Client: A leucine on one of the target's helices is cradled by greasy binder side chains. The target is YdaF, a putative ribosomal N-acetyltransferase from Pseudomonadota, and the binder is a 69-residue miniprotein.

Target: MPAPPLSTVRLELHPATAEDAAAVLAWQRANRTHLQAWEPLRADAFYTLEAQRARLQAQADATASGAALHWLIVCKQRDVLIGECALTNLVRGLFQACHLGFALAASAQGQGLMAEALGSVIEHAFAELDLHRIMANYRPENLRSAQLLRRLGFEREGFARAYLKINGQWADHVLTSLLNPAHAS

Starting binder: MEDLSSEETRRRAEERLDEIERQFKDPEDREFVRELFDMVEENFRKNPSSKRSKRALLDFLDKIEAEAR

Computed backbone of the complex, before any changes:
């Protein structure tokens, strides 16, 4: 089953599917320079319809297996794709946790839109999926992401040396998590 | 430009952060930026011969400085 649709005051979050490939490609191309510093280095082949369709299908497959949930974030007023977010590495049982990832268009920054979107995603993870904790990691120099996660209540747990290869270089990350407040210690 | 000793690199990084912090008007933002710096600087201090750790410290300062503008 795909990710359930979520709705906020200004946003619709709906499941990412292979049928969205053209819209996602356009969005990826428009935001390539903006996102490049914070994402793995992408070959030119990434910016093709075929690659985006394949990527979105893989996301749908991971969702069907219960390992992830992927959303596209659309502004209600203009009906325009402004970003994406996901819960990934979703493991039930004794772990009962996941990772949170997100990306926002440069033109949509500074309006509280990602905080609004992620608030609904976090509520879904805790209330509907009964997850215990959500992890989110960021490069220390990614101040926008750092401030967003702090505002959402994520707390620092550590510093991971050379955690991921971002834009061609191994990058340190701050490790954070958010615990489900409905779960008793 | 010649490579600086790790001690001189850390000293100049601290001075540079002090200058950058003055550009942030919100005291809470300044405190948070300082917290992030402390983690990156600690990693460099523990691995002073690492070119990756030195680059990370300098890249942090470059990016935070750009954000402060």
């Amino acid at each position: 089953m795909p990710a359930p649709p979520l709705s906020t005051v200004r946003l619709e979050l709906h499941p990412a599917t292979a049928e969205d490939a053209a819209a996602v490609l356009a969005w990826q191309r428009a935001n390539r320079t903006h996102l490049q510093a914070w994402e793995p280095l992408r070959a030119d082949a990434f910016y093709t319809l075929e690659a985006q369709r394949a990527r979105l299908q893989a996301q749908a497959d991971a969702t069907a297996s219960g390992a992830a949930l992927h959303w596209l974030i659309v502004c209600k007023q203009r009906d325009v794709l402004i970003g994406e977010c996901a819960l990934t590495n979703l493991v039930r049982g004794l772990f009962q946790a996941c990772h949170l990832g997100f990306a926002l268009a440069a033109s949509a920054q500074g309006q509280g839109l990602m905080a609004e979107a992620l608030g609904s995603v976090i509520e879904h993870a805790f209330a509907e999926l009964d997850l215990h904790r959500i992890m989110a990691n960021y490069r220390p120099e990614n101040l926008r992401s750092a401030q967003l996660l702090r505002r959402l209540g994520f707390e620092r747990e550590g510093f991971a040396r050379a955690y991921l290869k971002i834009n061609g270089q191994w990058a340190d990350h701050v490790l954070t998590s958010l615990l489900n407040p409905a779960h008793a210690s | 430009m010649e490579d600086l000793s790790s001690e001189e690199t850390r000293r100049r990084a601290e001075e540079r952060l002090d200058e950058i912090e003055r550009q942030f008007k919100d005291p809470e933002d300044r405190e948070f930026v300082r917290e992030l710096f402390d983690m990156v600087e600690e990693n460099f201090r523990k691995n002073p011969s690492s070119k990756r750790s030195k680059r990370a410290l300098l890249d942090f300062l470059d990016k935070i400085e750009a954000e402060a503008r």

Consultant: That is the target's Leu143. Every structure and outcome here is a computed prediction, untested by experiment.

Client: Which binds more tightly, the starting binder or its Met39→Asp + Glu67→Trp variant?

Consultant: The starting binder, by a large predicted margin. Its Met39 rests on the target's Arg156, Phe159 and Val174, and Glu67 pairs with target Arg144. The variant has no reliable pose, perhaps because it trades greasy packing for charge and removes a salt bridge.

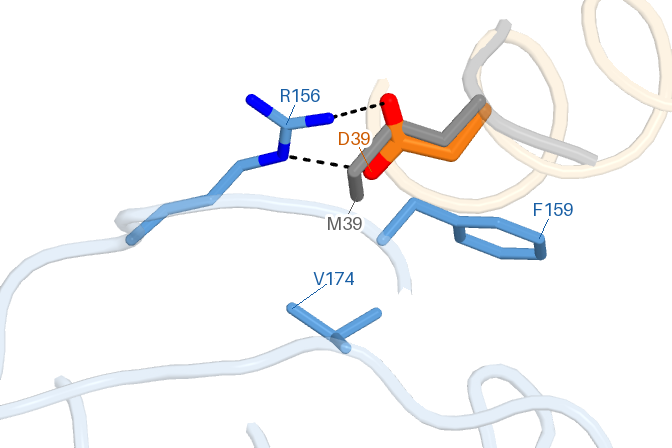
Met39→Asp beside Arg156, Phe159 and Val174, with the old side chain gray, the new orange and target residues blue. Each close-up shows one of several predicted models, with close polar atoms joined by dashes; the text goes by what most predictions agree on, which may be fewer bonds.

Client: Would Phe24→Leu + Ala56→Ile help or hurt?

Consultant: Hurt badly, the prediction says. Phe24 covers target Leu143, while Ala56 grazes target Asp172. Lost cover or crowding could be responsible, but the variant's placement is too uncertain to tell.

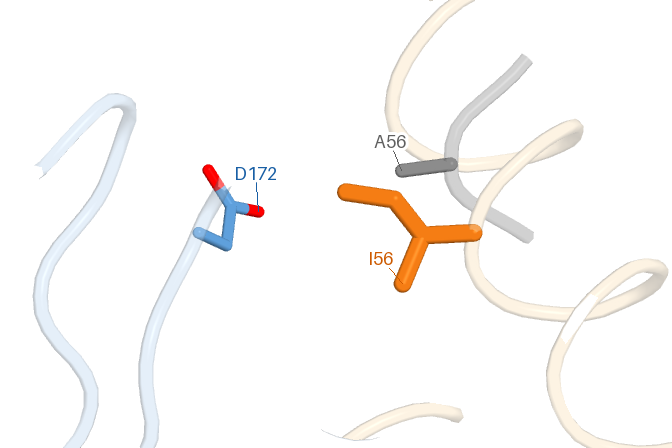
Ala56→Ile near target Asp172.

Client: Should we expect improvement from Phe32→Met + Val33→Met + Glu35→Lys + Asn43→Glu?

Consultant: No, expect a decline. Met32 keeps the ring's partners, but Met33 nearly loses target Leu143. Lys35 brings positive charge near target Arg150, and Glu43 lacks asparagine's hydrogen bond to target Asp172.

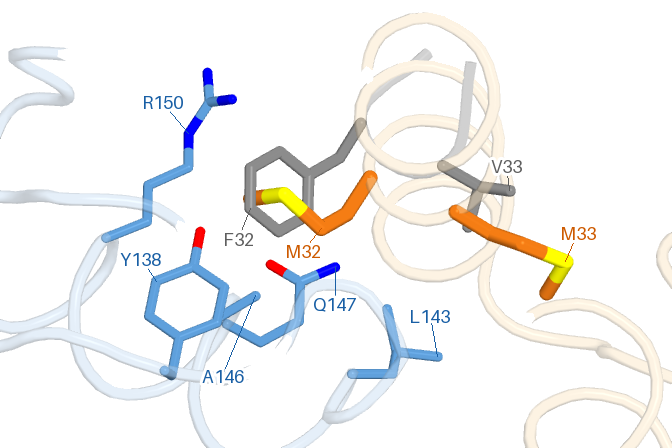
Phe32→Met + Val33→Met near target Leu143, Ala146, Gln147 and Arg150.

Client: Imagine Met39→Leu + Asn47→His. How would affinity compare?

Consultant: Higher in the model, making this the current lead. Leu39 keeps target Arg156 and Phe159 but releases Val174. His47 lies against target Arg161, whose hydrogen bond passes from binder position 47 to Asn43. Either substitution could account for the gain.

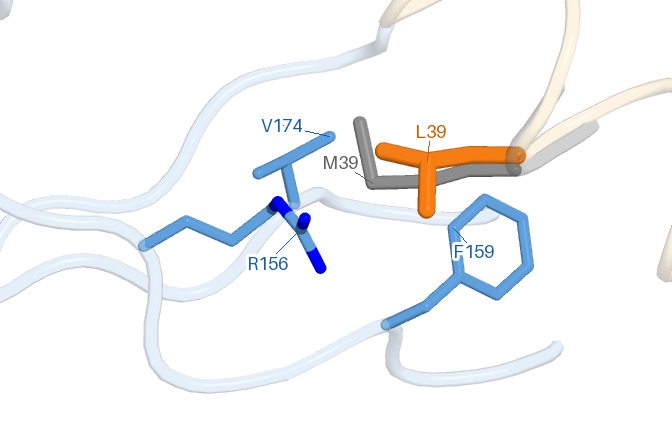
Met39→Leu beside target Arg156, Phe159 and Val174.

Client: Which binds more tightly, the current lead or Phe32→Leu + Arg55→Gln?

Consultant: The variant is predicted to, and becomes the current lead. Leu32 touches target Leu143, Ala146, Gln147 and Arg150 just as phenylalanine does, and neither residue at 55 makes lasting contact. Leucine may fit more comfortably, but the contacts don't explain the gain.

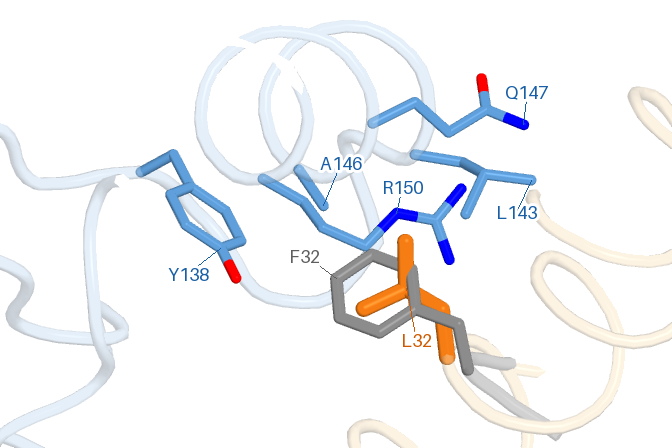
Phe32→Leu against target Leu143, Ala146, Gln147 and Arg150.

Client: Would Ser50→Glu + Ala56→Glu help or hurt?

Consultant: Neither, in the model, so the current lead stays. Glu50 gains a salt bridge to target Arg161. Glu56 bridges to target Arg139 but sits near the acidic Glu141 and Asp172, so attraction and repulsion may cancel.

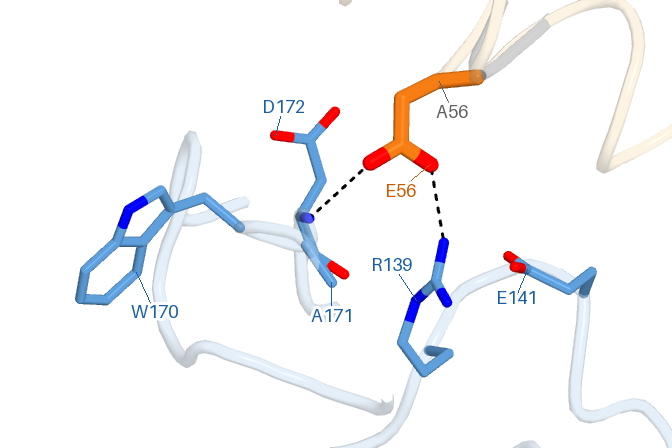
Ala56→Glu among target Arg139, Glu141 and Asp172.

Client: Should Asp29→Gln + His47→Lys improve the binder?

Consultant: No, a decline is expected. Gln29 preserves the hydrogen bond to target Gln147 but loses aspartate's salt bridge to Arg150. Lys47 replaces packing on target Arg161 with a probably repulsive positive charge.

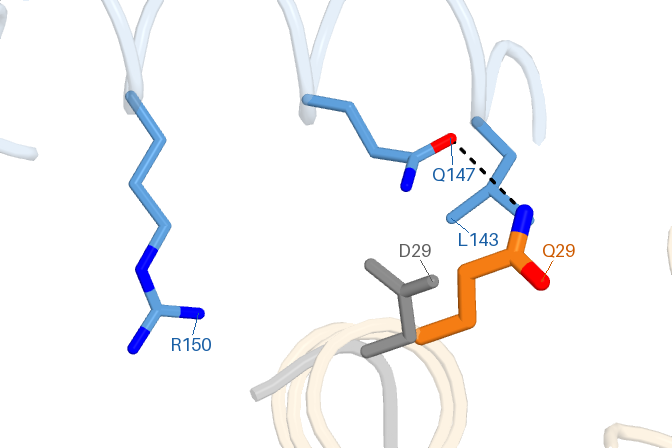
Asp29→Gln near target Gln147 and Arg150.

Client: How would affinity compare with Leu32→Tyr + Glu35→Lys?

Consultant: Far lower by prediction, with no dependable pose. Tyrosine adds bulk and a hydroxyl where leucine meets target Leu143 and Ala146. Lysine reverses the charge that pairs with target Arg156.

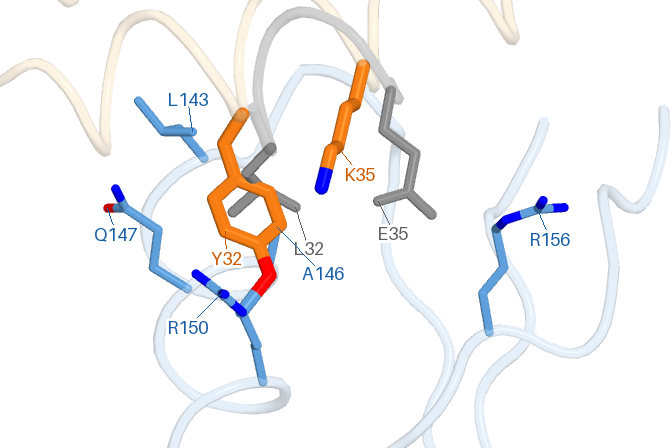
Leu32→Tyr + Glu35→Lys near target Leu143, Arg150 and Arg156.

Client: Between Leu36→Met + Lys63→Asn and the current lead, which holds tighter?

Consultant: The current lead, as modelled. Position 36 moves from target Tyr138 to Pro140. The shorter Asn63 hydrogen-bonds to target Glu141 but loses Trp38, and binder Asp29 lets go of Gln147.

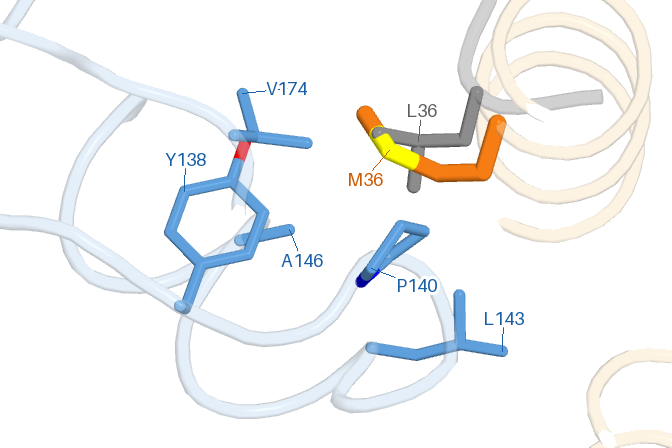
Leu36→Met near target Tyr138 and Pro140.

Client: Would Glu28→Trp + Leu36→Trp + Phe60→Arg + Ile64→Gly help or hurt?

Consultant: The predicted harm is large, and no trustworthy pose emerges. Leu36, Phe60 and Ile64 lie on the target's Tyr138, Pro140 and Leu143 respectively. Adding bulk, charge and a gap there plausibly disrupts the nonpolar surface.

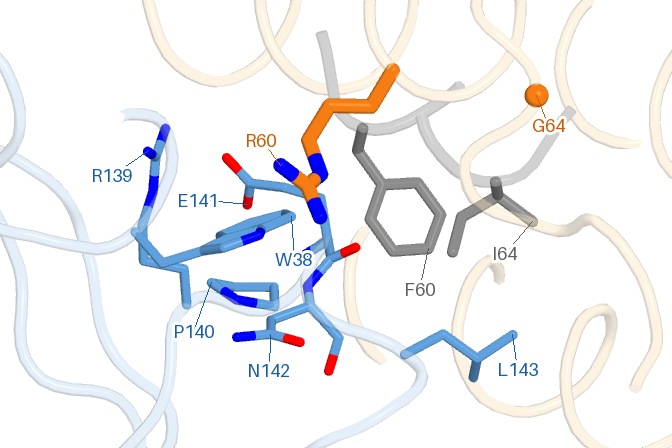
Phe60→Arg + Ile64→Gly, laid onto the earlier design's pose, near target Pro140, Glu141 and Leu143.

Client: Can we expect a gain from Glu28→Ile + Asp29→Thr + Leu32→Tyr + Phe60→Met?

Consultant: No, expect a steep decline. Positions 28 and 29 lose their polar links to target Arg150 and Gln147, while Tyr32 and Phe24 come off Leu143. Met60 keeps the ring's partners, so the trouble may lie elsewhere.

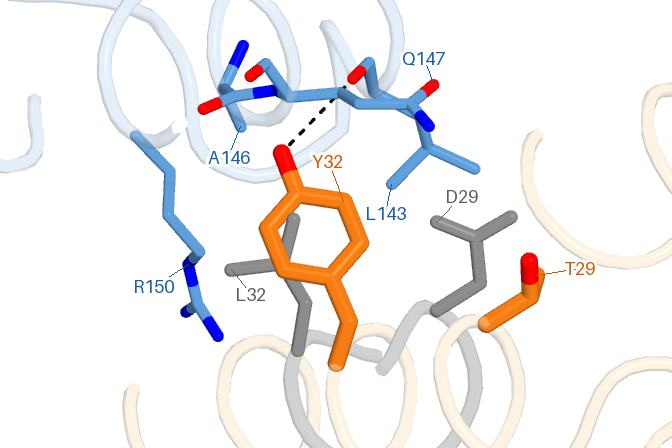
Leu32→Tyr + Asp29→Thr near target Leu143, Gln147 and Arg150.

Client: Picture Glu28→Pro + Glu35→Asp + Leu39→Phe + Phe60→Lys. What happens to affinity?

Consultant: It falls sharply in the model. Asp35 still pairs with target Arg156, and Phe39 reaches further, to Gly158 and Val174. But the binder shifts: Pro28 loses the backbone hydrogen bond to target Arg150, Lys60 leaves Pro140, and Phe24 and Leu32 leave Leu143.

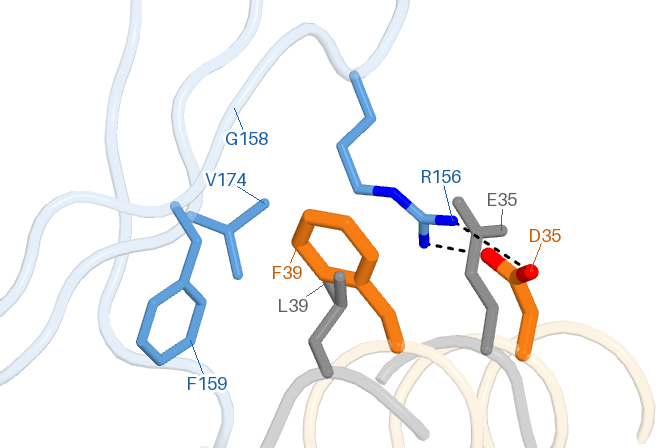
Leu39→Phe + Glu35→Asp beside target Arg156, Gly158, Phe159 and Val174.

Client: Which is the tighter binder, Asp29→Ile + Phe60→Arg or the current lead?

Consultant: The current lead, by a wide computed margin. Arg60 forms salt bridges with target Glu141 and Asp172 but abandons Pro140. Ile29 touches target Gln147 without aspartate's hydrogen bond or its bridge to Arg150. The new charge pairs apparently cannot compensate.

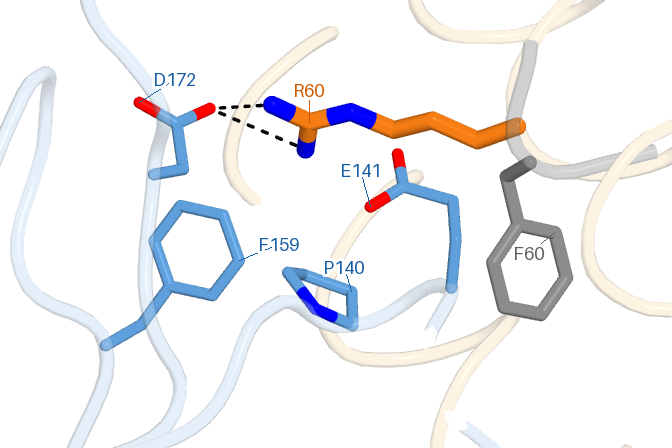
Phe60→Arg near target Pro140, Glu141 and Asp172.

Client: Would Leu17→Met + Arg22→Ala + Asn43→Ser + Glu67→Asp help or hurt?

Consultant: Help, by prediction, so this becomes the current lead. Ser43 retains target Phe159 and the hydrogen bond to Arg161, which binder Ser53 now also bonds, perhaps because serine leaves room. Asp67 gives up the salt bridge to target Arg144, and positions 17 and 22 make no steady contact. No substitution can take sole credit.

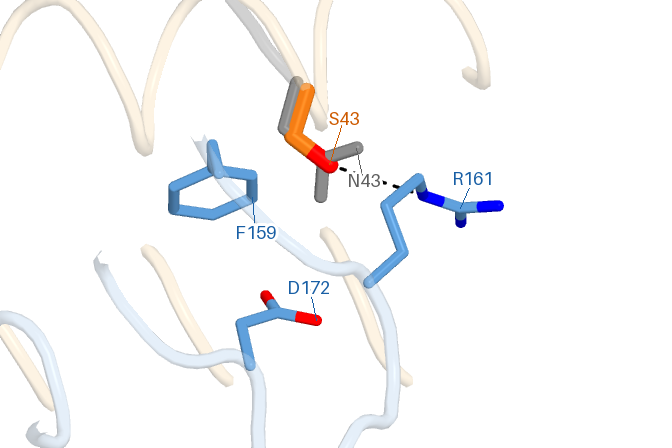
Asn43→Ser near target Phe159, Arg161 and Asp172.

Client: Should we expect improvement from Ser6→Ala + Glu7→Asp?

Consultant: No, expect no meaningful change, and the current lead stays. Both sit on the binder's first helix, clear of the target before and after.

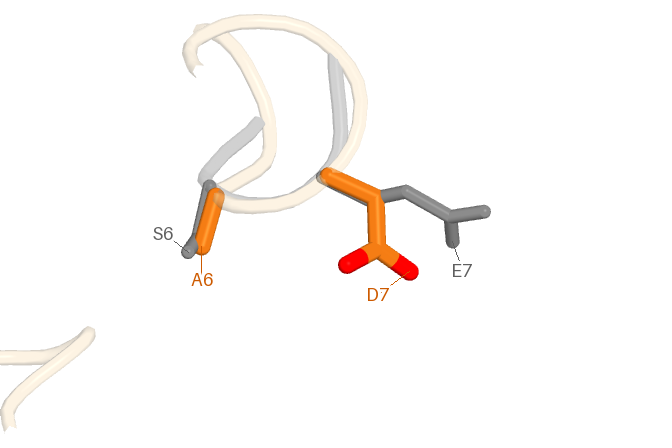
Ser6→Ala + Glu7→Asp, with no target residue close enough to draw.

Client: How would affinity compare after Asp29→Leu + Val40→Leu + Arg52→Glu + Phe60→Asp?

Consultant: Much lower, as computed. Leu29 trades its polar bonds for contact with target Leu143, Leu40 loses target Phe159, and Glu52 leaves target Ala162. Asp60 replaces packing on target Pro140 with a negative charge beside Glu141.

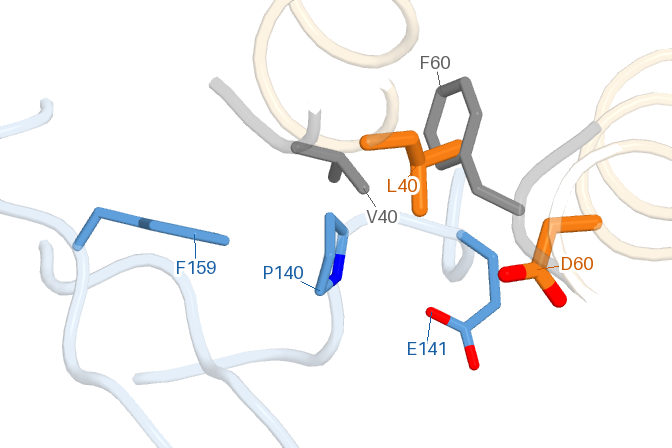
Val40→Leu + Phe60→Asp near target Pro140, Glu141 and Phe159.

Client: Does the current lead or Asp3→Gly + Ala56→Glu + Phe60→Ile + Glu65→Pro bind more tightly?

Consultant: The current lead is predicted to, by far. Ile60 misses target Pro140, the binder shifts, and Ser43 and Ser53 both release target Arg161. The other substitutions make no steady contact, though proline may distort the binder's third helix.

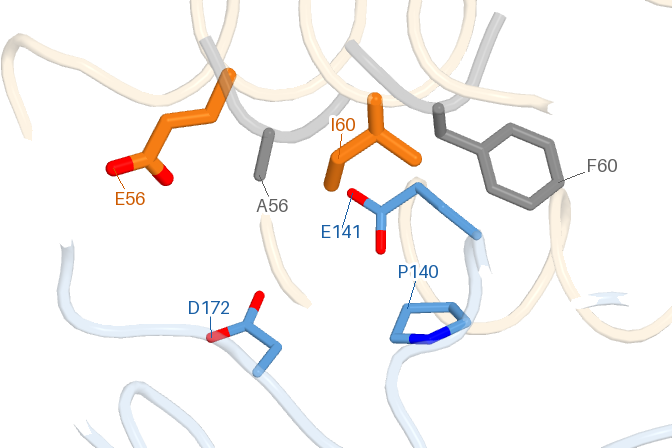
Phe60→Ile + Ala56→Glu near target Pro140, Glu141 and Asp172.

Client: Would Ser50→Glu + Ala56→Glu help or hurt on this current lead?

Consultant: Neither, the model suggests. Glu50 bridges to target Arg161, but Ser43 and Ser53 lose their bonds to it. Glu56 again meets both Arg139 and the target's acids, so the round looks like an even trade.

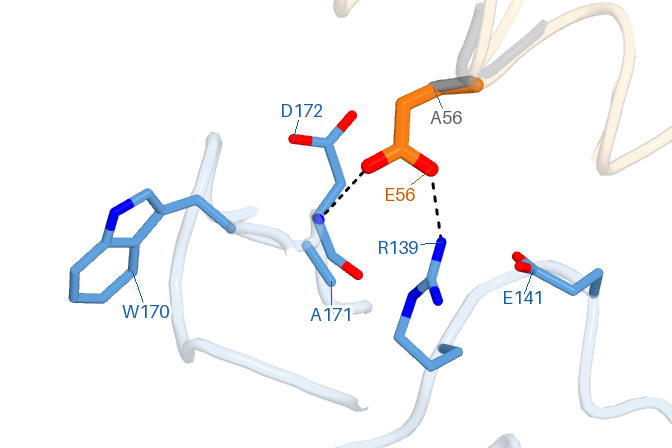
Ala56→Glu among target Arg139, Glu141 and Asp172.

Client: Which design comes out best overall?

Consultant: The one carrying Leu17→Met + Arg22→Ala + Phe32→Leu + Met39→Leu + Asn43→Ser + Asn47→His + Arg55→Gln + Glu67→Asp. It is predicted to bind far better than the start, with a confidently modelled interface.

Final binder: MEDLSSEETRRRAEERMDEIEAQFKDPEDRELVRELFDLVEESFRKHPSSKRSKQALLDFLDKIEADAR

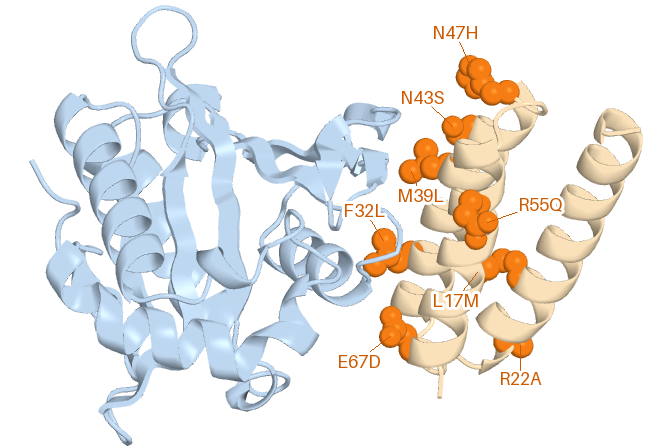
The final complex, with the target pale blue, the binder pale orange and side chains differing from the start as orange spheres.

Client: What does this target want from a binder?

Consultant: The predictions favor a nonpolar center: binder Phe24, Leu32 and Val33 around target Leu143, Leu36 on Tyr138, Leu39 and Val40 on Phe159, and Phe60 on Pro140. Around it, they favor acids at binder positions 29 and 35 for target Arg150 and Arg156, serines at 43 and 53 with His47 for Arg161, and Lys63 against Trp38 and Glu141.

They disfavor replacing Phe60 or Asp29, tyrosine at 32, aspartate or phenylalanine at 39, and lysine at 35 or 47 near the target's arginines. Since substitutions always come in groups, each individual preference is an inference. Extra salt bridges alone bring no predicted gain.